Engineer: The target is a SLOG family protein from Frankiaceae. The site spans several of its strands and the neighbouring helices and loops, and the binder is an 85-residue minibinder.

Target: MDLTPATVPLIRAAFREALAAHAPEGLTGVSCIAAGADSIFAEVVLELGGDLEVILPAADYREHKVKPDHAELFDSLVRRAARVWVMPHDVSNRAAYEAANEALLDSVDLLLAVWDGRAPADRGGTAAVIEDARSRKLDIKIIWPDDAKRISHSQP

Starting binder: MVLFVWLRGADDDDDDDDEDIERLLAALEEAFAELESIPGVSEETARIFRQWYEDVKSDRSRRGLRLLLVFLQAYLEERRRRARQ

Folding the sequences together gives this model.
């Protein structure tokens, strides 16, 4: 994704902290296991004994979007997932993600968002989903560790 | 930017859940019938939706059925919209 190596352990600790209280009763996490926060989240869900469900946005996602340095982790997480959903290739990626987000918001108890709070950064995505979740009075945890907002100038 | 979804309560044995699942199955059968009636849907697309359905149906996963229904209905609505152009 675009996390620096120094940010990874901060995000992982934040996910553990947010999810640990739910582990005894059971938790299910949904991730596309992109490199970065999506994969860290998936690892934490499994570490806590939860079920991982993977949504792949296209059948050829593995070949076209998973870089070699992420491939081993990607394959490991897919093998460990309780379920893998593959979306059709000719479904619009934006529409498919929006539909999945709506269905998930209708069924979940908690939304975690890795977001620096800046609305312009991903204008049809994270901020819109958080607003929708608030209108549903869903429990929301926004995760942005103290040092993470300095990612862009500390990496090659 | 990252969305985490957690389903509360490992309780999938609620009696209302079984009735909800049957309603989802019926809605999915109607949606698949429409999908098969639409010209121009690729064999690959139909196969992917069908495989997804078989997986969630065999597990009786309410969340999986609901997610599939939303995706399939969004796809069908987009196809209807393009057909009206």
């Amino acid at each position: 994704m675009d996390l620096t190596p120094a940010t990874v352990p901060l995000i992982r600790a934040a996910f553990r902290e947010a999810l640990a209280a739910h582990a005894p009763e059971g938790l299910t996490g949904v991730s596309c296991i992109a490199a970065g926060a999506d994969s860290i989240f998936a690892e934490v869900v499994l570490e806590l004994g939860g079920d991982l469900e993977v949504i792949l946005p296209a059948a050829d996602y593995r070949e076209h979007k998973v870089k070699p340095d992420h491939a081993e982790l990607f394959d490991s997480l897919v093998r460990r997932a309780a379920r893998v959903w593959v979306m059709p290739h000719d479904v619009s990626n934006r529409a498919a993600y929006e539909a999945a987000n709506e269905a998930l918001l209708d069924s979940v108890d908690l939304l975690l968002a890795v977001w620096d709070g800046r609305a312009p950064a991903d204008r049809g995505g994270t901020a819109a989903v958080i607003e929708d979740a608030r209108s549903r009075k869903l429990d929301i945890k926004i995760i942005w560790p103290d040092d993470a907002k300095r990612i862009s100038h500390s990496q090659p | 930017m990252v969305l985490f979804v957690w389903l509360r309560g490992a309780d999938d044995d609620d009696d209302d859940d079984d009735e909800d699942i049957e309603r989802l199955l019926a809605a999915l059968e109607e949606a698949f019938a429409e999908l098969e009636s639409i010209p121009g849907v690729s064999e690959e697309t139909a196969r992917i939706f069908r495989q997804w359905y078989e997986d969630v149906k065999s597990d009786r996963s309410r969340r999986g059925l609901r997610l599939l229904l939303v995706f399939l209905q969004a796809y069908l609505e987009e196809r209807r919209r393009r057909a009206r152009q």

Analyst: Nothing here has been made or assayed, so structures and binding effects alike are predictions. Initially, binder M1 pairs its backbone with target V114. The binder's second helix lies along target R83, W85, V86 and P88, and its third meets target M87, A100 and L104.

Engineer: With that design as the current lead, what do L7→F and R8→M do?

Analyst: They rank lower. Binder L7, ending the first strand, only brushes target G26 and D109, and loop residue R8 has no lasting partner. The variant cannot be placed reliably, so contacts offer no explanation.

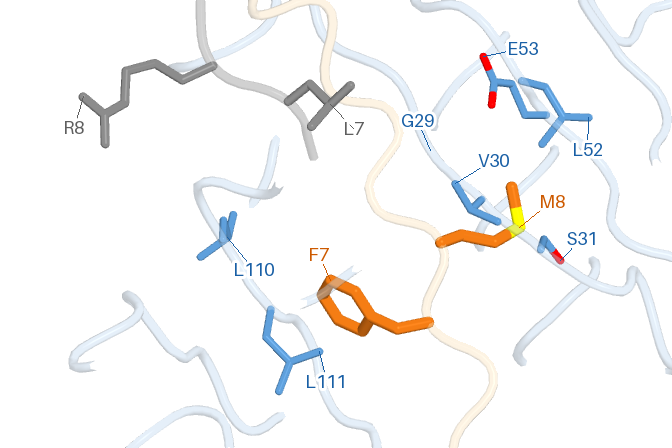
L7→F and R8→M overlaid on the earlier pose near target V30 and L110, with old side chains gray, new ones orange and target residues blue. The close-ups each come from a single predicted structure, whose polar contacts are dashed; the text goes by what most predictions agree on, which may be fewer bonds.

Engineer: What about T45→I with R66→F?

Analyst: That is a poorer predicted binder. In the helices, binder T45 rests on target P88 and R66 grazes target A103 and D106. Both positions become hydrophobic, but with no dependable pose the cause stays open.

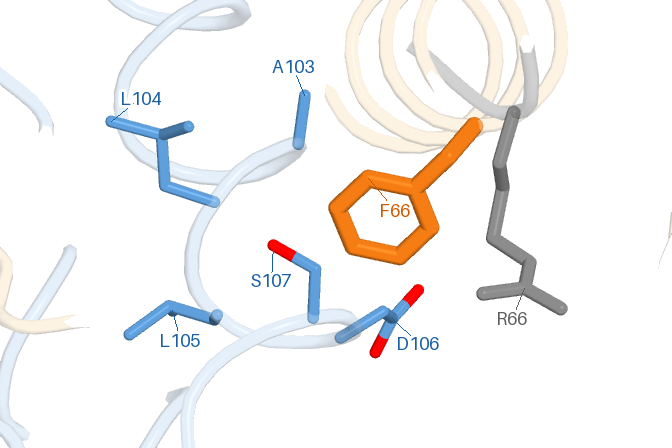
R66→F beside target A103 and D106.

Engineer: And I48→R with V70→P?

Analyst: The pair is predicted to be tolerated, leaving the current lead in place. Binder position 48 keeps target V86 but loses P88, while position 70 keeps target A103 but loses A99. Binder V5 gains target L19, which may compensate.

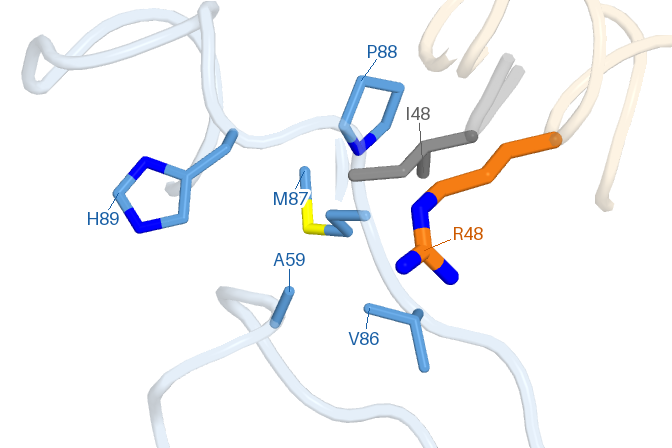
I48→R near target V86 and P88.

Engineer: How do I48→M, D59→V and A74→S fare?

Analyst: They rank about level and are not kept. Binder M48 holds target P88 but not V86, V59 cannot keep the salt bridge to target R83, and S74 meets target A96 where alanine skimmed A99. The bridge appears dispensable in this combination.

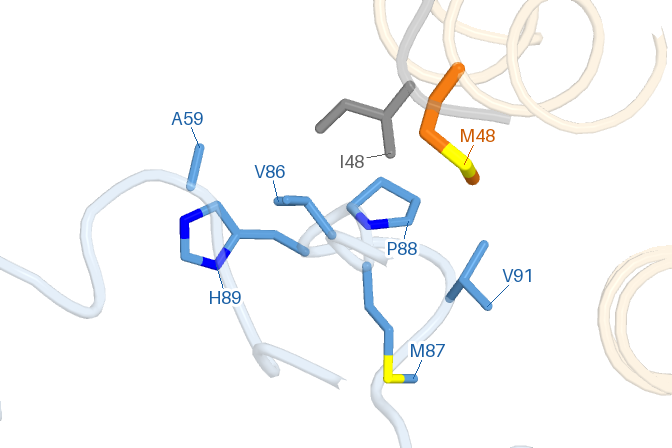
I48→M near target V86 and P88.

Engineer: What comes of E44→Q, R66→M and A74→M?

Analyst: This trial ranks lower. The original helix residues make only glancing contact: E44 with target A59, R66 with target A103 and D106, and A74 with target A99. The variant has no trustworthy placement to explain the drop.

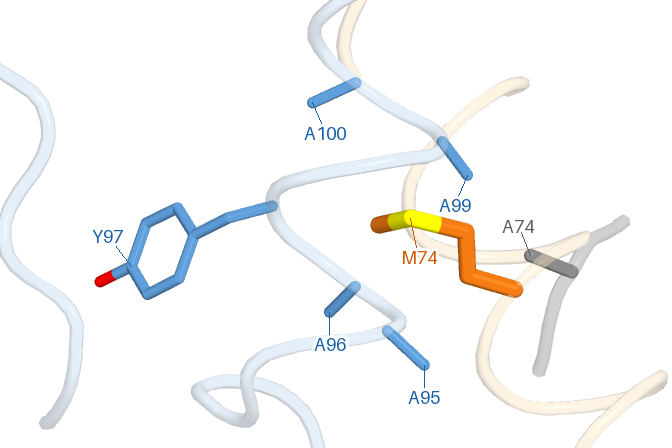
A74→M beside target A96 and A99.

Engineer: And F71→V alone?

Analyst: It is predicted to be tolerated, though not adopted. On the third helix, binder F71 touches target M87 and A100. Valine retains only M87, which binder W52 now also reaches, so a ring seems unnecessary here.

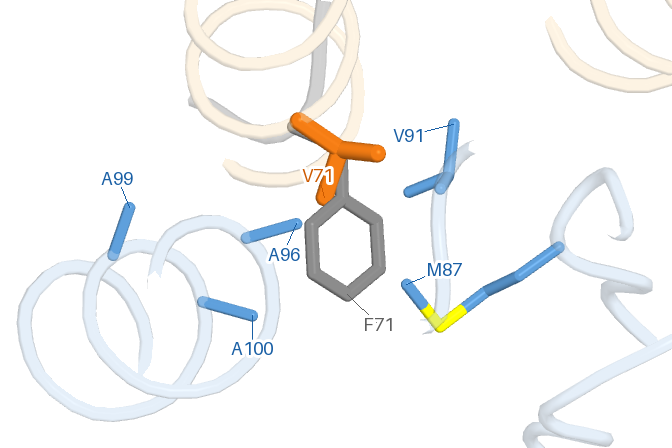
F71→V near target M87 and A100.

Engineer: What about I48→L, V56→I and F71→H?

Analyst: The rank is essentially unchanged, and the starting design remains the current lead. Binder L48 loosens from target V86 and P88, and I56 keeps target W85 without R83. H71 preserves both of phenylalanine's contacts, and binder V5 gains target L19.

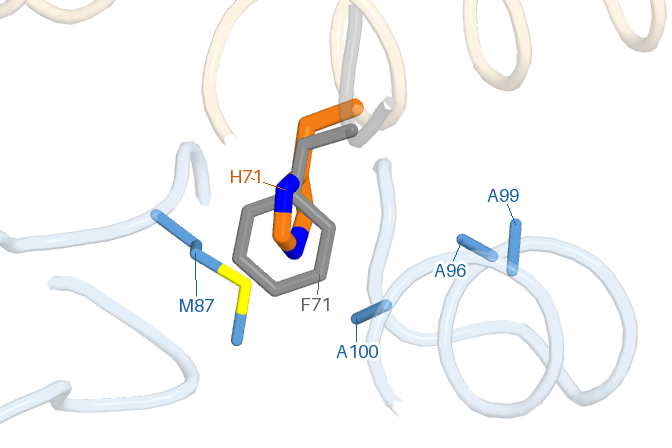
F71→H near target M87 and A100.

Engineer: What does R8→L do by itself?

Analyst: It is predicted to be damaging. Binder R8 has no persistent target contact, yet the variant lacks a reliable pose. Both hydrophobic replacements tried here accompany a decline, hinting that this loop prefers polarity, though contacts do not show why.

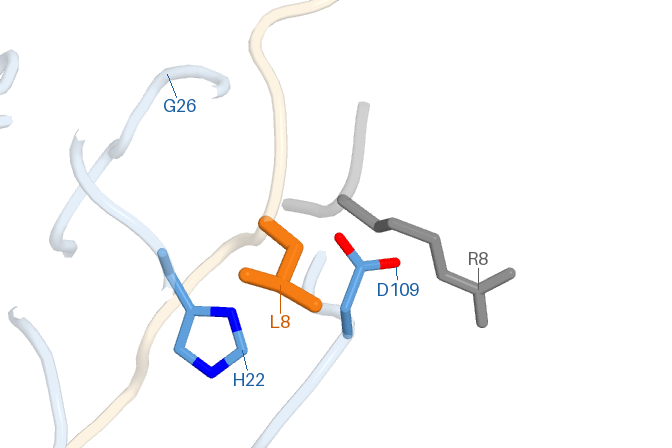
R8→L near target H22, G26 and D109.

Engineer: And W52→Q?

Analyst: It is a better predicted binder and becomes the current lead. Like tryptophan, glutamine on the second helix lies against target W85, but it adds a hydrogen bond to the backbone of target V86. Its amide plausibly satisfies an exposed polar group on that strand. Binder V5 also gains target L19.

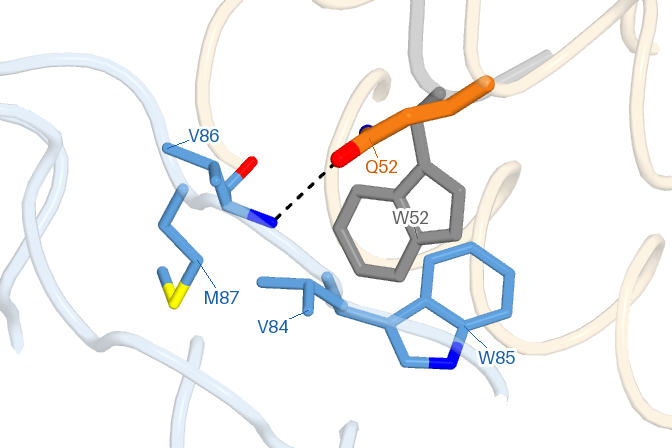
W52→Q beside target W85 and V86.

Engineer: From there, how do Q52→K and A74→M compare?

Analyst: They rank lower. Binder K52 stays against target W85 but bonds to the backbone of V84 instead of V86. M74 spreads from target A96 onto M87, A99 and A100. Contacts form elsewhere too, but binder W6 loses its bond to target S107, and R66 its salt bridge to target D106. Extra packing apparently does not offset the rearrangement.

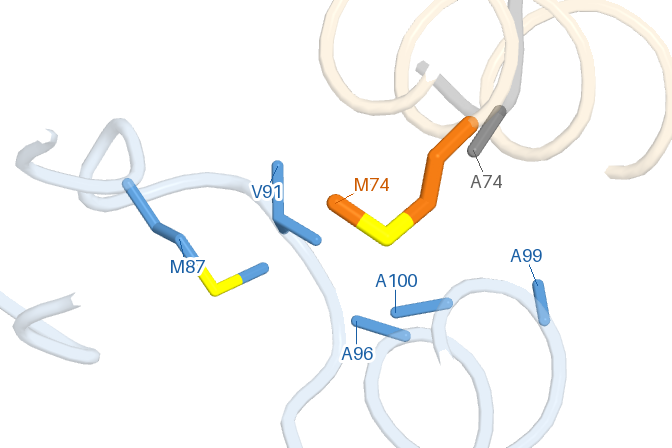
A74→M among target M87, A96 and A100, with the old binder overlaid on the new pose.

Engineer: What about M1→F, G9→Y and F71→Y?

Analyst: Together they are predicted to be damaging. Binder position 1 loses its backbone bonds to target V114 and T126, and position 71 loses target A100. In the loop, Y9 gains bonds to target H22 and D109, but the detached strand tip may matter more.

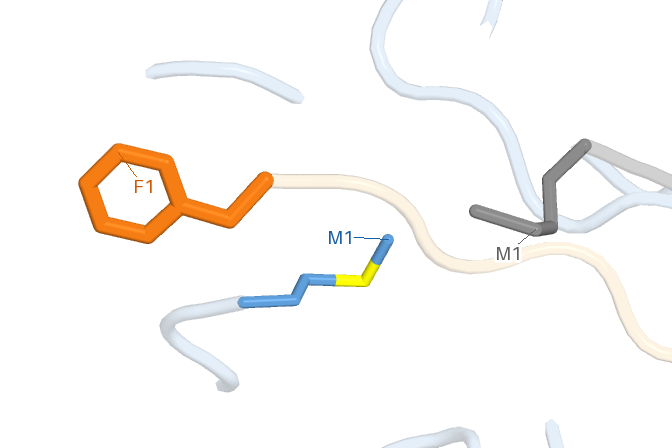
Binder M1→F near the target's own M1, with the old binder overlaid on the new pose.

Engineer: And F4→I, R63→I and E78→D?

Analyst: They give a poorer predicted binder. In the strand, binder F4 pairs with the backbone of target V30 and nestles among L104, L105, V108 and L111. I4 instead pairs with target L112 and faces F15 and F41, suggesting that the strand has slipped. The two helix positions lose only marginal contacts.

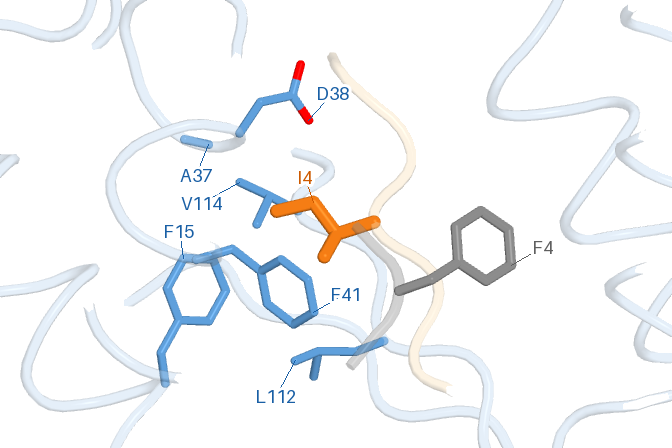
F4→I near target F15, F41 and L112, with the old binder overlaid on the new pose.

Engineer: How about M1→W, F4→M and R63→P?

Analyst: That trial ranks lower. Binder W1 touches target L3, V114 and W144 but lacks methionine's backbone bonds. M4 retains only target L104 and L111, and binder V5 loses its pairing with target D109. Weaker strand pairing is a likely cause, although P63, which has no regular partner, could also strain its helix.

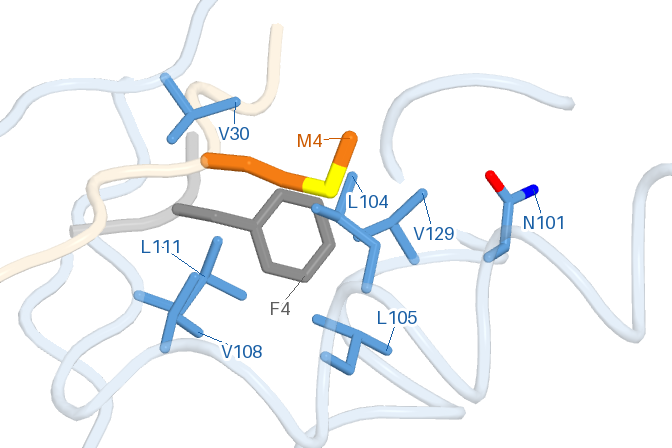
F4→M among target V30, L104 and L111.

Engineer: What happens with L3→N and F71→M?

Analyst: They are predicted to be advantageous, and both enter the current lead. Binder L3 lies against target F15 and F41. Asparagine gives up F15, keeps F41 and the backbone pairing with target L112, and hydrogen-bonds to target S31 and D38, which seems to suit this partly polar spot. M71 keeps target M87 and trades A100 for W85. Neither substitution can be credited alone.

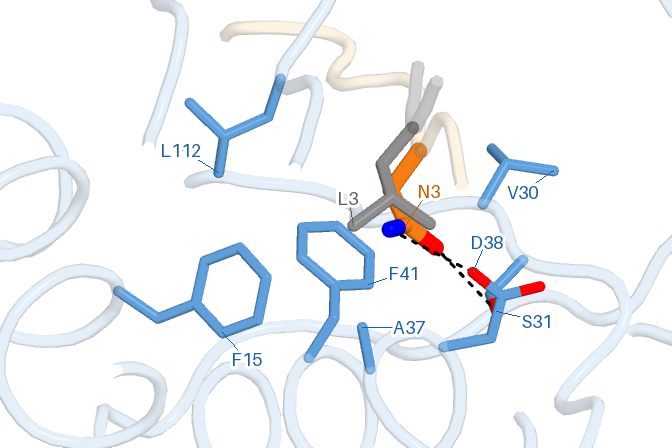
L3→N beside target S31, D38 and F41.

Engineer: And M1→S, V70→G and E78→S?

Analyst: This variant ranks higher and takes over as the current lead. Binder S1 preserves the backbone bonds to target V114 and T126, exchanging methionine's packing for a hydrogen bond to target D38. G70 eases away from target A103, S78 remains peripheral, and binder R81 gains a salt bridge to target E102. A hydroxyl suits a carboxylate, but the three effects cannot be separated.

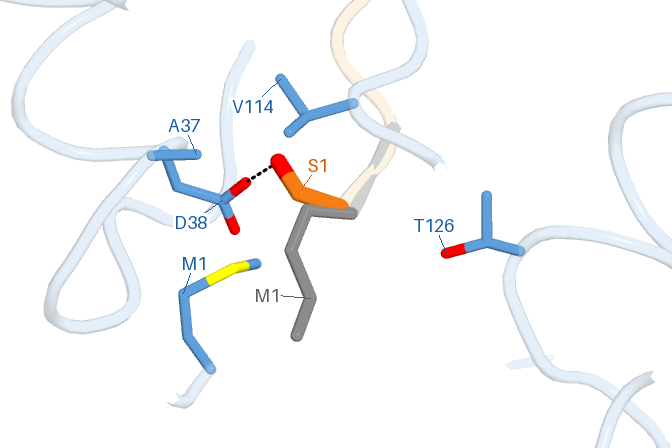
M1→S near target D38, V114 and T126.

Engineer: What do I48→T, Q52→L and M71→Y give?

Analyst: They give a far poorer predicted binder. Binder L52 still touches target W85, but its side chain cannot hydrogen-bond to V86, which T48 now scarcely reaches. Y71 shifts from target W85 and A103 toward A99 and A100, and binder S42 loses its bonds to target D90. The hold on this target strand and loop seems to weaken at several points.

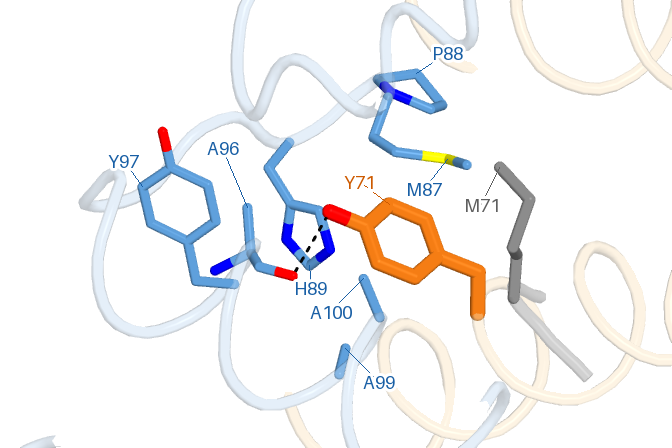
M71→Y near target M87, A99 and A100.

Engineer: What about F49→L with A74→S?

Analyst: The pair ranks lower. Binder L49 keeps phenylalanine's contact with target P88, but S74 loses target A99. Binder T45 also leaves target H89, and M71 leaves target W85. A74→S appeared in an earlier neutral trial, but in a different setting, so either substitution could be responsible.

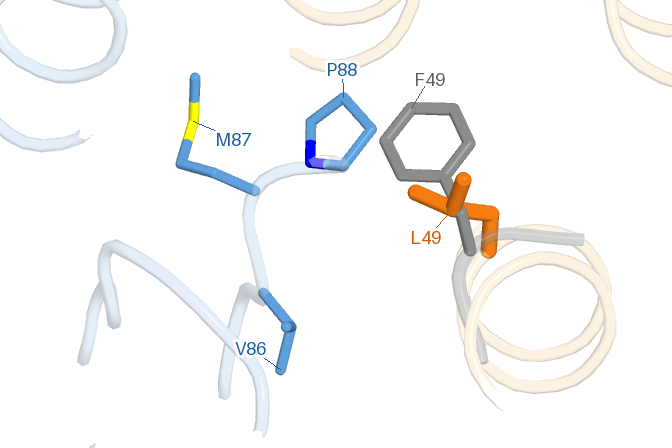
F49→L beside target V86, M87 and P88.

Engineer: And V2→L with T45→A?

Analyst: They are predicted to be damaging. Binder L2 meets target L111, T126 and V129, just as valine does. A45 keeps target P88 but loses H89 and, lacking a hydroxyl, the bond to D90. Binder N3 also loses its bonds to target S31 and D38, so polar losses in either region may contribute.

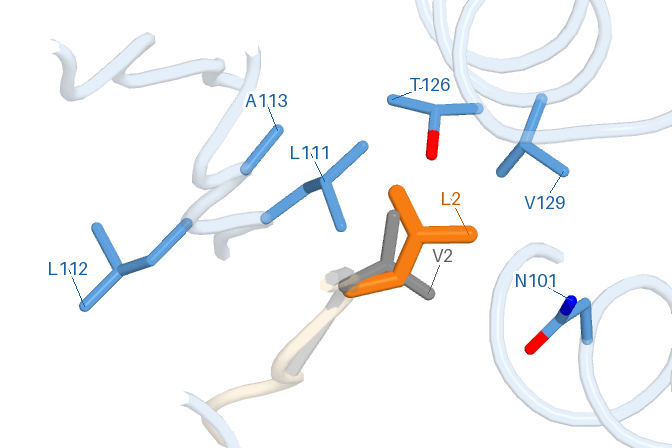
V2→L among target L111, T126 and V129.

Engineer: Which design is best overall?

Analyst: The one carrying M1→S, L3→N, W52→Q, V70→G, F71→M and E78→S. It ranks far higher than the start, and its interface is predicted with confidence.

Best design: SVNFVWLRGADDDDDDDDEDIERLLAALEEAFAELESIPGVSEETARIFRQQYEDVKSDRSRRGLRLLLGMLQAYLESRRRRARQ

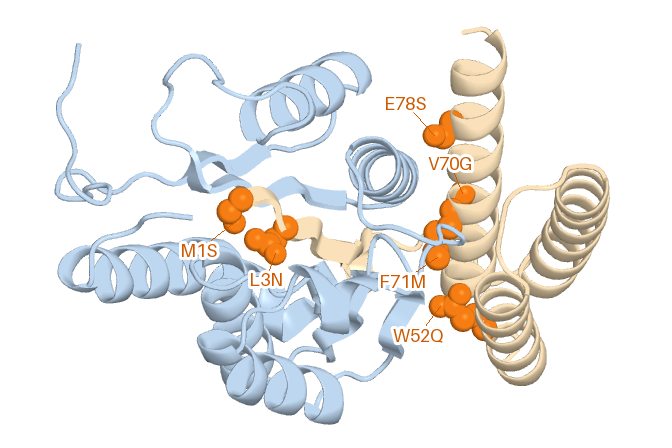
The whole final complex, with the target pale blue, the binder pale orange and side chains that differ from the start as orange spheres.

Engineer: What does this target want from a binder?

Analyst: The predictions favor a binder strand whose backbone pairs with target T28 and V30 on one side and D109, L110, L112 and V114 on the other. Small polar residues at binder positions 1 and 3 engage target D38, while V2, F4, V5 and W6 supply hydrophobic contact.

On the binder's helices, they favor glutamine at 52 to bond with the backbone of target V86, the only gain traced to a single substitution. Hydroxyls at binder 45 and loop position 42 suit target D90, and nonpolar side chains at 48, 49, 67 and 71 cover target W85 through P88, with some latitude at 48 and 71.

They disfavor hydrophobic replacements for binder R8. Less certainly, because these came in combinations, they disfavor aromatics at position 1, tyrosine at 71, and replacing F4, T45 or Q52. Added bulk seems a poor trade when it costs the hydrogen bonds that align binder and target.